Which part of the target does the binder cover? The target is the transcriptional regulator MntR from Pirellulaceae, a member of a family of manganese-responsive DNA-binding proteins. The binder, an 86-residue helical minibinder, lies across three neighbouring patches. The first is a helix face with His15, Arg19, His22, Glu25, Thr26 and Asp29. The second runs from Arg52 and Phe53 through the loop residues Ala54, Val55 and Ser56 to Thr59 and Arg62. The third holds Arg111, Glu113, Leu117 and Asp118. Charged groups and small greasy spots sit side by side here.

Structures and outcomes alike are computed, not measured: each effect on binding is judged from how a structure prediction model scores the interface.

Target sequence: MRKPSTRSSPTKNQHESVRKDHAIETAQDYVEAIDDLIAEKGECRLVEIARRFAVSHVTANRTVARLKRDGFVQSEPYGPISLTASGRRMAIESRRRHEIVLRFLKTLGVREETAVLDAEGMEHHVSEETLQAMERYVQRETETAEETNSSGKNPVAVNTKPRRRG

How does the starting binder meet this surface? In the model, its Lys53 forms salt bridges with the target's Glu25 and Asp29, Arg39 pairs with Asp118, and Asp64 pairs with Arg62. Lys28 hydrogen-bonds to His22. Binder residues Ala50 and Gln54 lie against Phe53, Leu57 against His22 and Glu25, and Ile74 against Val55 and Ser56. The Gln71 side chain hydrogen-bonds to the backbone of Ala54.

Starting binder: GREEKRRAIEEALRLLDEAEGLPPEERKRVAERIYRMLRPVLLKAFELMAAAKQYGLMAGDPDDPEAARAQARIVRRILEENLRSL

In each round, one or more swaps are made to the working design, the best binder so far.

## Round 1: K53Q

Lys53, on the binder's third helix, forms salt bridges with the target's Glu25 and Asp29. The swap puts a neutral glutamine there. If we introduce K53Q, should we expect the binder to improve?

Result: No, a decline in predicted binding is expected, and the working design stays as it was. The model gives no clear placement for Gln53. The likely reason is charge: glutamine is polar but cannot form a salt bridge with two acidic residues.

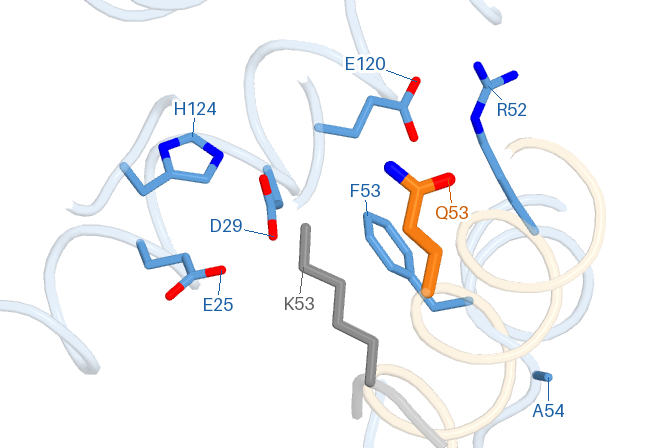
Close-up of K53Q laid onto the earlier design's pose, with the old side chain gray, the new one orange and target residues including Glu25 and Asp29 blue. Throughout, dashed lines are the polar contacts of just the one model drawn; the text follows the consensus of the predictions, so the two can differ.

## Round 2: Q71I

Gln71, on the binder's fourth helix, hydrogen-bonds to the backbone of the target's Ala54 and rests on Val55. Isoleucine is greasy and has no hydrogen-bonding group in its side chain. What is the predicted outcome of Q71I for complex formation?

Result: Complex formation is predicted to be disfavoured, so the working design is unchanged. Ile71 has no well-defined position in the model. Probably the missing hydrogen bond matters more than any added affinity for Val55.

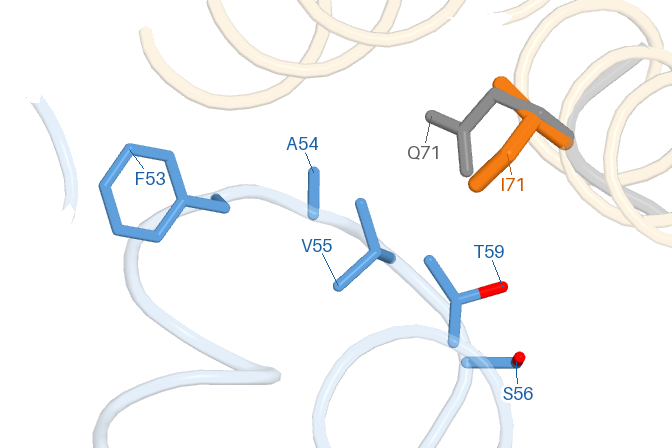
Close-up of Q71I laid onto the earlier design's pose, with target residues including Ala54 and Val55.

## Round 3: A50N/A51R

Two neighbours on the third helix change together. Ala50 lies against the target's Phe53, and Ala51 makes only light contact with Phe53 and Ala54. Both become larger and polar, and Arg51 also brings a positive charge. If A50N/A51R were the only difference from the working design, would binding remain the same?

Result: No, it would be expected to decrease, and the pair is not carried forward. Neither new side chain is placed with confidence. Bulk and polarity beside aromatic Phe53 may be the trouble, but the two swaps cannot be separated here.

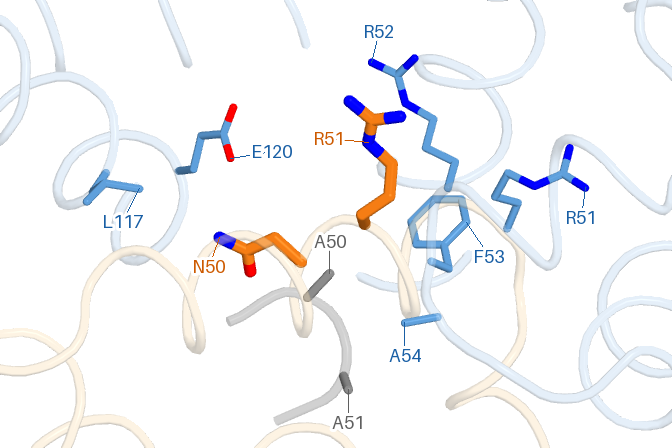
Close-up of A50N/A51R laid onto the earlier design's pose, with target residues including Arg52, Phe53 and Ala54.

## Round 4: L43N

Leu43 sits in a binder loop, lightly touching the target's Arg111, Glu113 and Leu117. The swap replaces a greasy side chain with a polar one. If L43N were made, would binding to the target suffer?

Result: No, binding is predicted to improve, and L43N joins the working design. Asn43 still makes slight contact with Arg111 and Glu113, but no longer with Leu117. A polar side chain probably sits more comfortably than leucine beside two charged residues.

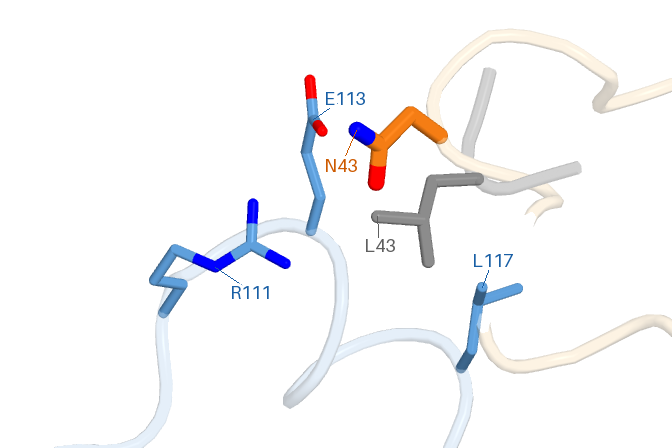
Close-up of L43N, with the target's Arg111, Glu113 and Leu117.

## Round 5: M58N

Met58, on the third helix, rests on the target's Thr59. Asparagine is shorter and more polar. Is the binding of the binder to the target lower or higher after M58N?

Result: Lower, by a wide margin, according to the prediction. The working design keeps Met58. The model does not settle on a position for Asn58. Asparagine probably offers too little nonpolar surface to replace what methionine lays against Thr59.

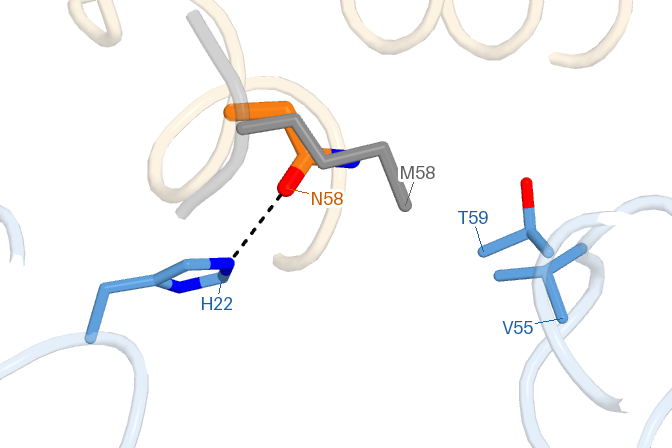
Close-up of M58N, with the target's His22, Val55 and Thr59.

## Round 6: K28I

Lys28 is on the binder's second helix. In the current working design it lies against the target's Val18, without the hydrogen bond to His22 seen in the starting model. Isoleucine removes the charge and adds a branched, greasy side chain. If we introduce K28I, should we expect the binder to improve?

Result: No, expect no meaningful change in predicted binding; the working design keeps Lys28. Ile28 rests on the same Val18. Since either side chain can offer nonpolar surface to valine, the near tie is plausible.

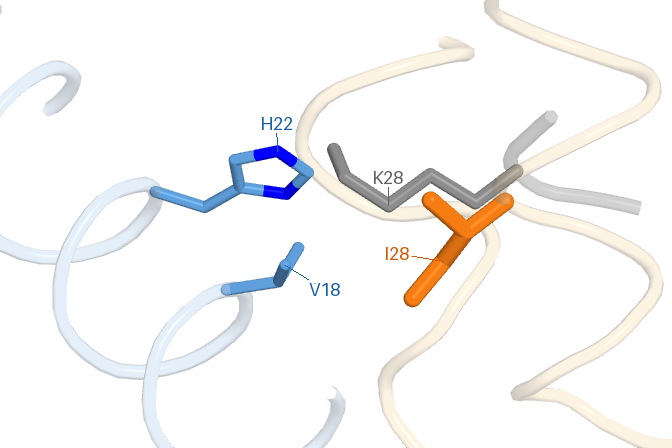
Close-up of K28I, with the target's Val18 and His22.

## Round 7: A50L

Ala50 returns, this time alone. It lightly touches the target's Arg52, Phe53 and Ala54. Leucine is also nonpolar but considerably larger. What is the predicted outcome of A50L for complex formation?

Result: Complex formation is predicted to be disfavoured, and Ala50 stays in the working design. Leu50 gets no dependable placement. Because leucine is greasy, polarity cannot be the objection here; size is the likelier one.

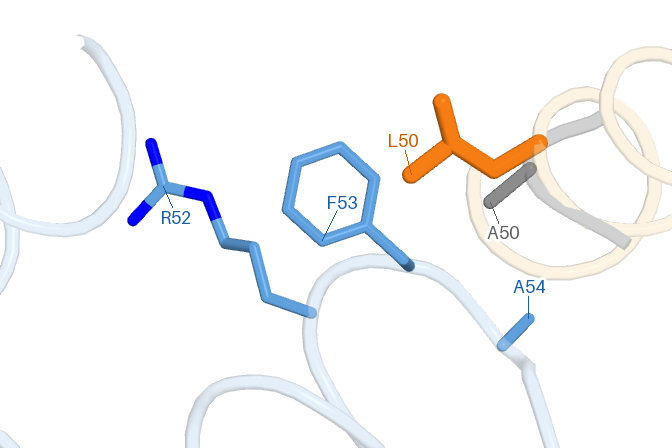
Close-up of A50L, with the target's Arg52, Phe53 and Ala54.

## Round 8: Y35F/R39H

Two second-helix residues change together. Tyr35 slightly touches the target's Leu117, and Arg39 forms a salt bridge with Asp118. Y35F removes a hydroxyl group, while R39H exchanges a long charged side chain for a smaller aromatic ring. If Y35F/R39H were the only difference from the working design, would binding remain the same?

Result: No, it would be predicted to increase, and both swaps are carried forward. Yet neither Phe35 nor His39 keeps a steady contact with the target, and the salt bridge is gone. Elsewhere, Lys28 now rests on His22, while the hydrogen bond from Leu57's backbone to His22 disappears. These contacts do not explain the gain, nor show which swap brings it.

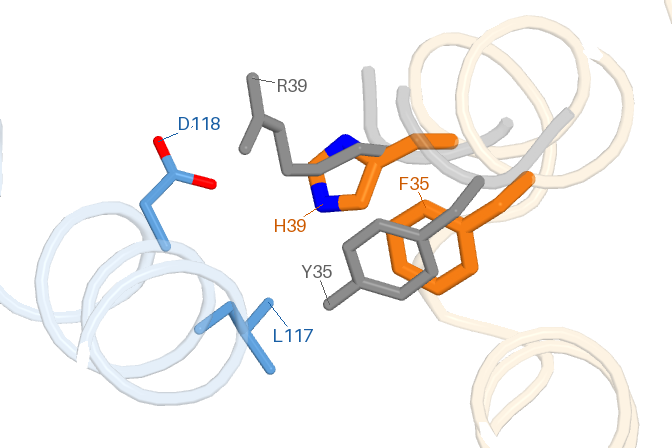
Close-up of Y35F/R39H, with the target's Leu117 and Asp118.

## Round 9: G56V

Gly56 lies within the third helix and has no steady contact with the target. Valine gives this position a side chain. If G56V were made, would binding to the target suffer?

Result: No, binding is predicted to improve, and Val56 enters the working design. It makes no steady target contact either, so the benefit may be indirect. Glycine is unusually flexible, and replacing it may firm up the helix that carries Lys53, Gln54 and Leu57.

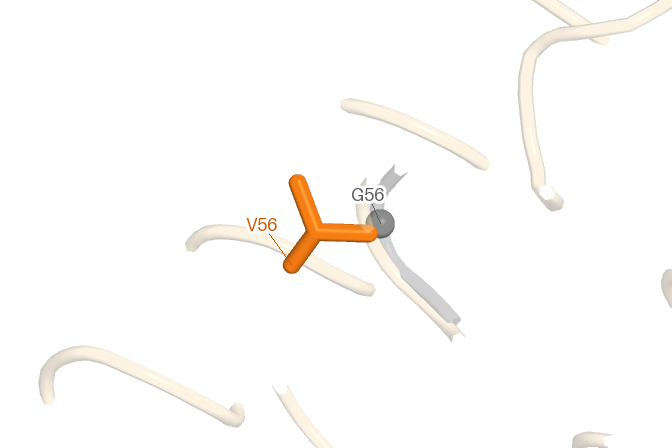
Close-up of G56V, where no target residue is close enough to be drawn.

## Round 10: H39L/I74G

His39 now rests on the target's Leu117, and Ile74, on the fourth helix, lies against Val55 and Ser56. The first becomes leucine; the second becomes glycine, which has no side chain beyond a hydrogen. Is the binding of the binder to the target lower or higher after H39L/I74G?

Result: Lower, and by a large amount in the prediction, so the working design keeps both residues. Neither new residue is confidently placed. Losing isoleucine's greasy surface next to Val55 is a likely contributor, but the share due to H39L is unknown.

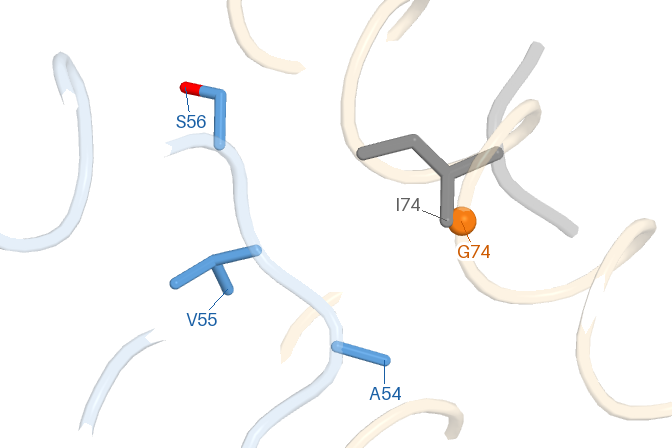
Close-up of I74G, with the target's Ala54, Val55 and Ser56.

## Round 11: Q54Y

Gln54, on the third helix, lies against the target's Phe53 and Val55. Tyrosine is bulkier and aromatic, and keeps a polar hydroxyl group. If we introduce Q54Y, should we expect the binder to improve?

Result: No, expect a steep decline in predicted binding; Gln54 stays. On contacts alone this is surprising. Tyr54 still rests on Phe53 and Val55 and gains a hydrogen bond to Asp29, and the binder's Met58 settles against Thr59. The contacts do not account for the loss, though the extra bulk may carry a cost they do not show.

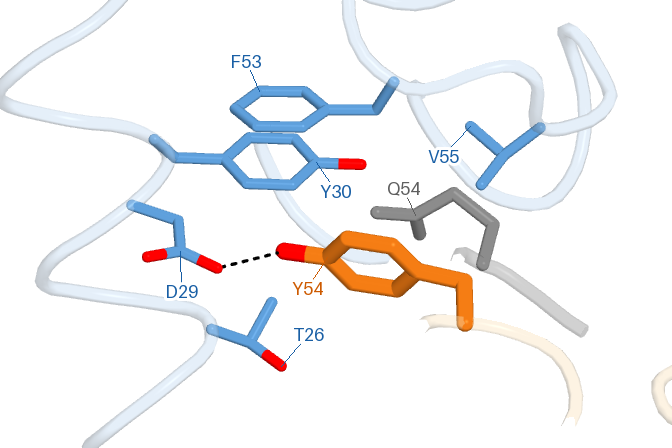
Close-up of Q54Y, with target residues including Asp29, Phe53 and Val55.

## Round 12: Q71I

The swap from Round 2 is tried again, now in a working design that carries L43N, Y35F, R39H and G56V. Gln71 still hydrogen-bonds to the backbone of the target's Ala54. What is the predicted outcome of Q71I for complex formation?

Result: Complex formation is predicted to be strongly disfavoured, and the working design does not change. Ile71 again lacks a clear position. As before, a side chain unable to hydrogen-bond is a poor stand-in for glutamine.

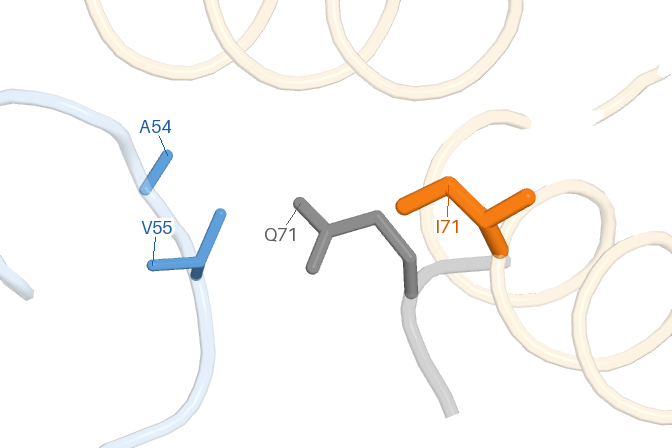
Close-up of Q71I, with the target's Ala54 and Val55.

## Round 13: Q71N

Asparagine carries the same amide group as Gln71 on a side chain one carbon shorter. The existing contact is again the hydrogen bond to Ala54's backbone. If Q71N were the only difference from the working design, would binding remain the same?

Result: No, it would be predicted to decrease greatly, so Gln71 remains. The model finds no reliable placement for Asn71. Having the right chemical group is apparently not enough; the shorter side chain probably falls short of the loop.

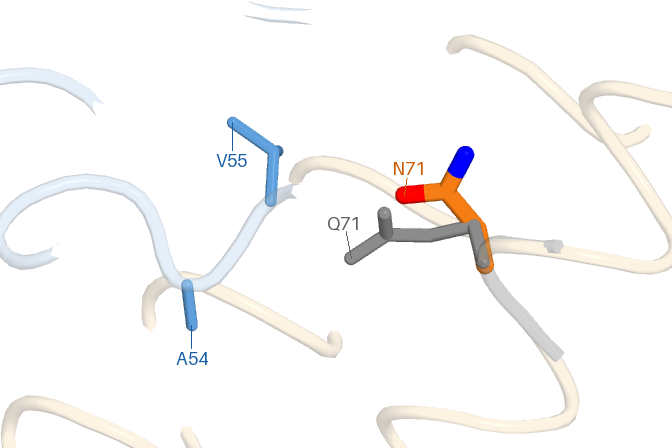
Close-up of Q71N laid onto the earlier design's pose, with the target's Ala54 and Val55.

## Round 14: K28Q

Lys28 now hydrogen-bonds to the target's His22 and rests on it. Glutamine is neutral but still polar. If K28Q were made, would binding to the target suffer?

Result: No, binding is predicted to improve, and Gln28 enters the working design. Its contact with His22 is only slight. Elsewhere, Met58 gains contact with Thr59, while the binder's Asp63 loses a salt bridge with Arg19. This mixed exchange does not explain the gain.

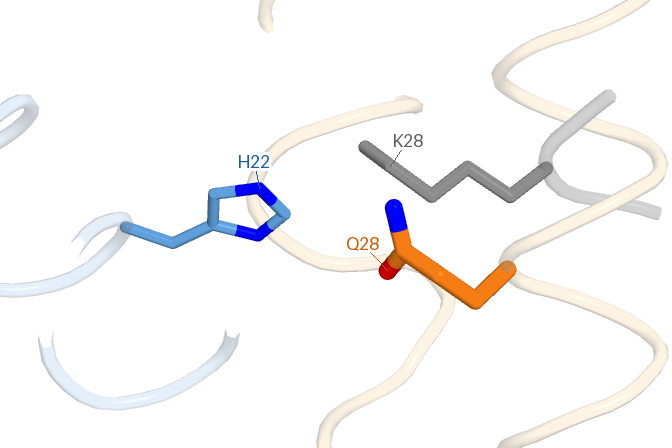
Close-up of K28Q, with the target's His22.

## Round 15: A50M/D61Y

Ala50 lightly touches Arg52, Phe53 and Ala54 of the target, and the loop residue Asp61 lightly touches Arg19. Methionine is long and nonpolar; tyrosine replaces an acid with a neutral ring. Is the binding of the binder to the target lower or higher after A50M/D61Y?

Result: Lower, by a large predicted margin, and neither swap is kept. Met50 lies against Phe53, Tyr61 slightly touches Thr26 and Arg66, and Ile74 gains contact with Ala54. Added bulk at position 50 may again be harmful, but D61Y also removes a negative charge near Arg19, and the two effects are not separated.

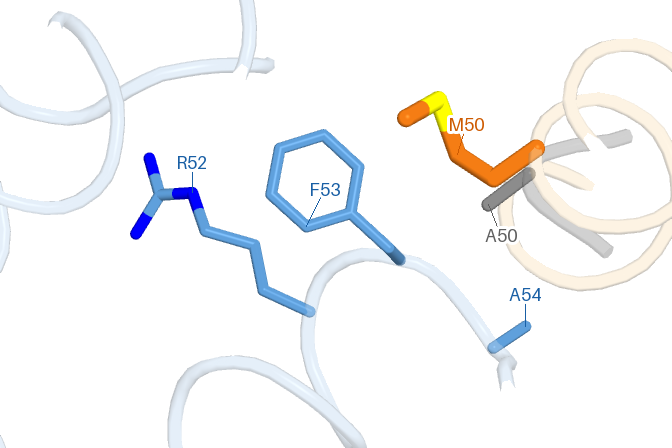
Close-up of A50M, with the target's Arg52, Phe53 and Ala54.

## Round 16: L57I

Leu57, on the third helix, lies against the target's His22 and Glu25. Isoleucine has the same number of atoms but branches closer to the backbone. If we introduce L57I, should we expect the binder to improve?

Result: No, expect a large decline in predicted binding, and Leu57 stays. Ile57 still rests on His22 but loses Glu25. Gln28 gains a hydrogen bond to His22 and Asp63 a salt bridge with Arg19, yet the prediction still falls. The change in side-chain shape is the probable cause.

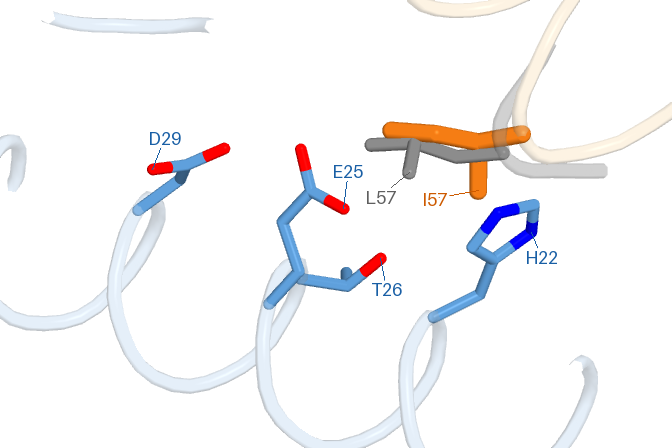
Close-up of L57I, with the target's His22, Glu25, Thr26 and Asp29.

## The best design

Which binder comes out best? It is the working design after Round 14, carrying L43N, Y35F/R39H, G56V and K28Q, and it is predicted to be far better than the start.

Final binder: GREEKRRAIEEALRLLDEAEGLPPEERQRVAERIFRMLHPVLNKAFELMAAAKQYVLMAGDPDDPEAARAQARIVRRILEENLRSL

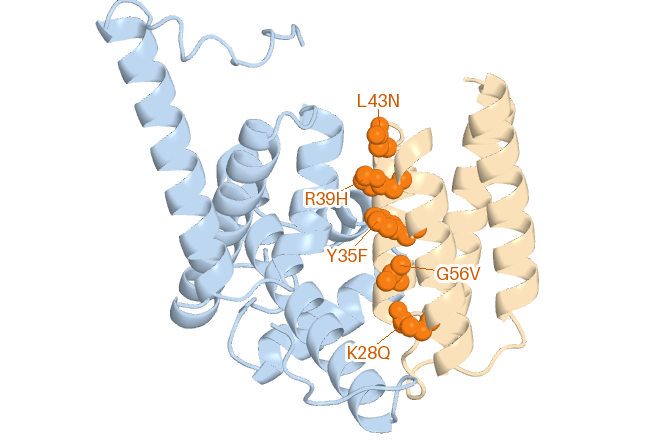
The whole final complex, with the target pale blue, the binder pale orange and the side chains that differ from the start shown as orange spheres.

## What this target wants from a binder

Which positions carry the interface? The predictions point to the third helix and the start of the fourth. Position 53 favors a positive charge facing Glu25 and Asp29. Position 71 favors glutamine, polar and long enough to reach the backbone of Ala54; isoleucine and asparagine both fall short. Position 57 favors leucine over isoleucine against His22 and Glu25, and position 58 favors methionine over asparagine beside Thr59. Ile74 suits the Val55 and Ser56 patch, though its only test came paired with H39L.

Where should a designer hold back? Next to Phe53, the predictions favor small Ala50: leucine alone lowers the score, and asparagine and methionine do so in pairs. Gln54 is preferred to tyrosine, even though tyrosine gains a hydrogen bond.

Where is there room to change? Asparagine is favored over leucine at position 43, near Arg111 and Glu113. Position 28 tolerates isoleucine and favors glutamine, for reasons the contacts leave open. Valine is favored over glycine at position 56, perhaps by steadying the helix. Y35F/R39H helps as a pair despite losing a salt bridge, so a visible contact is not always worth keeping, nor a new one always worth adding.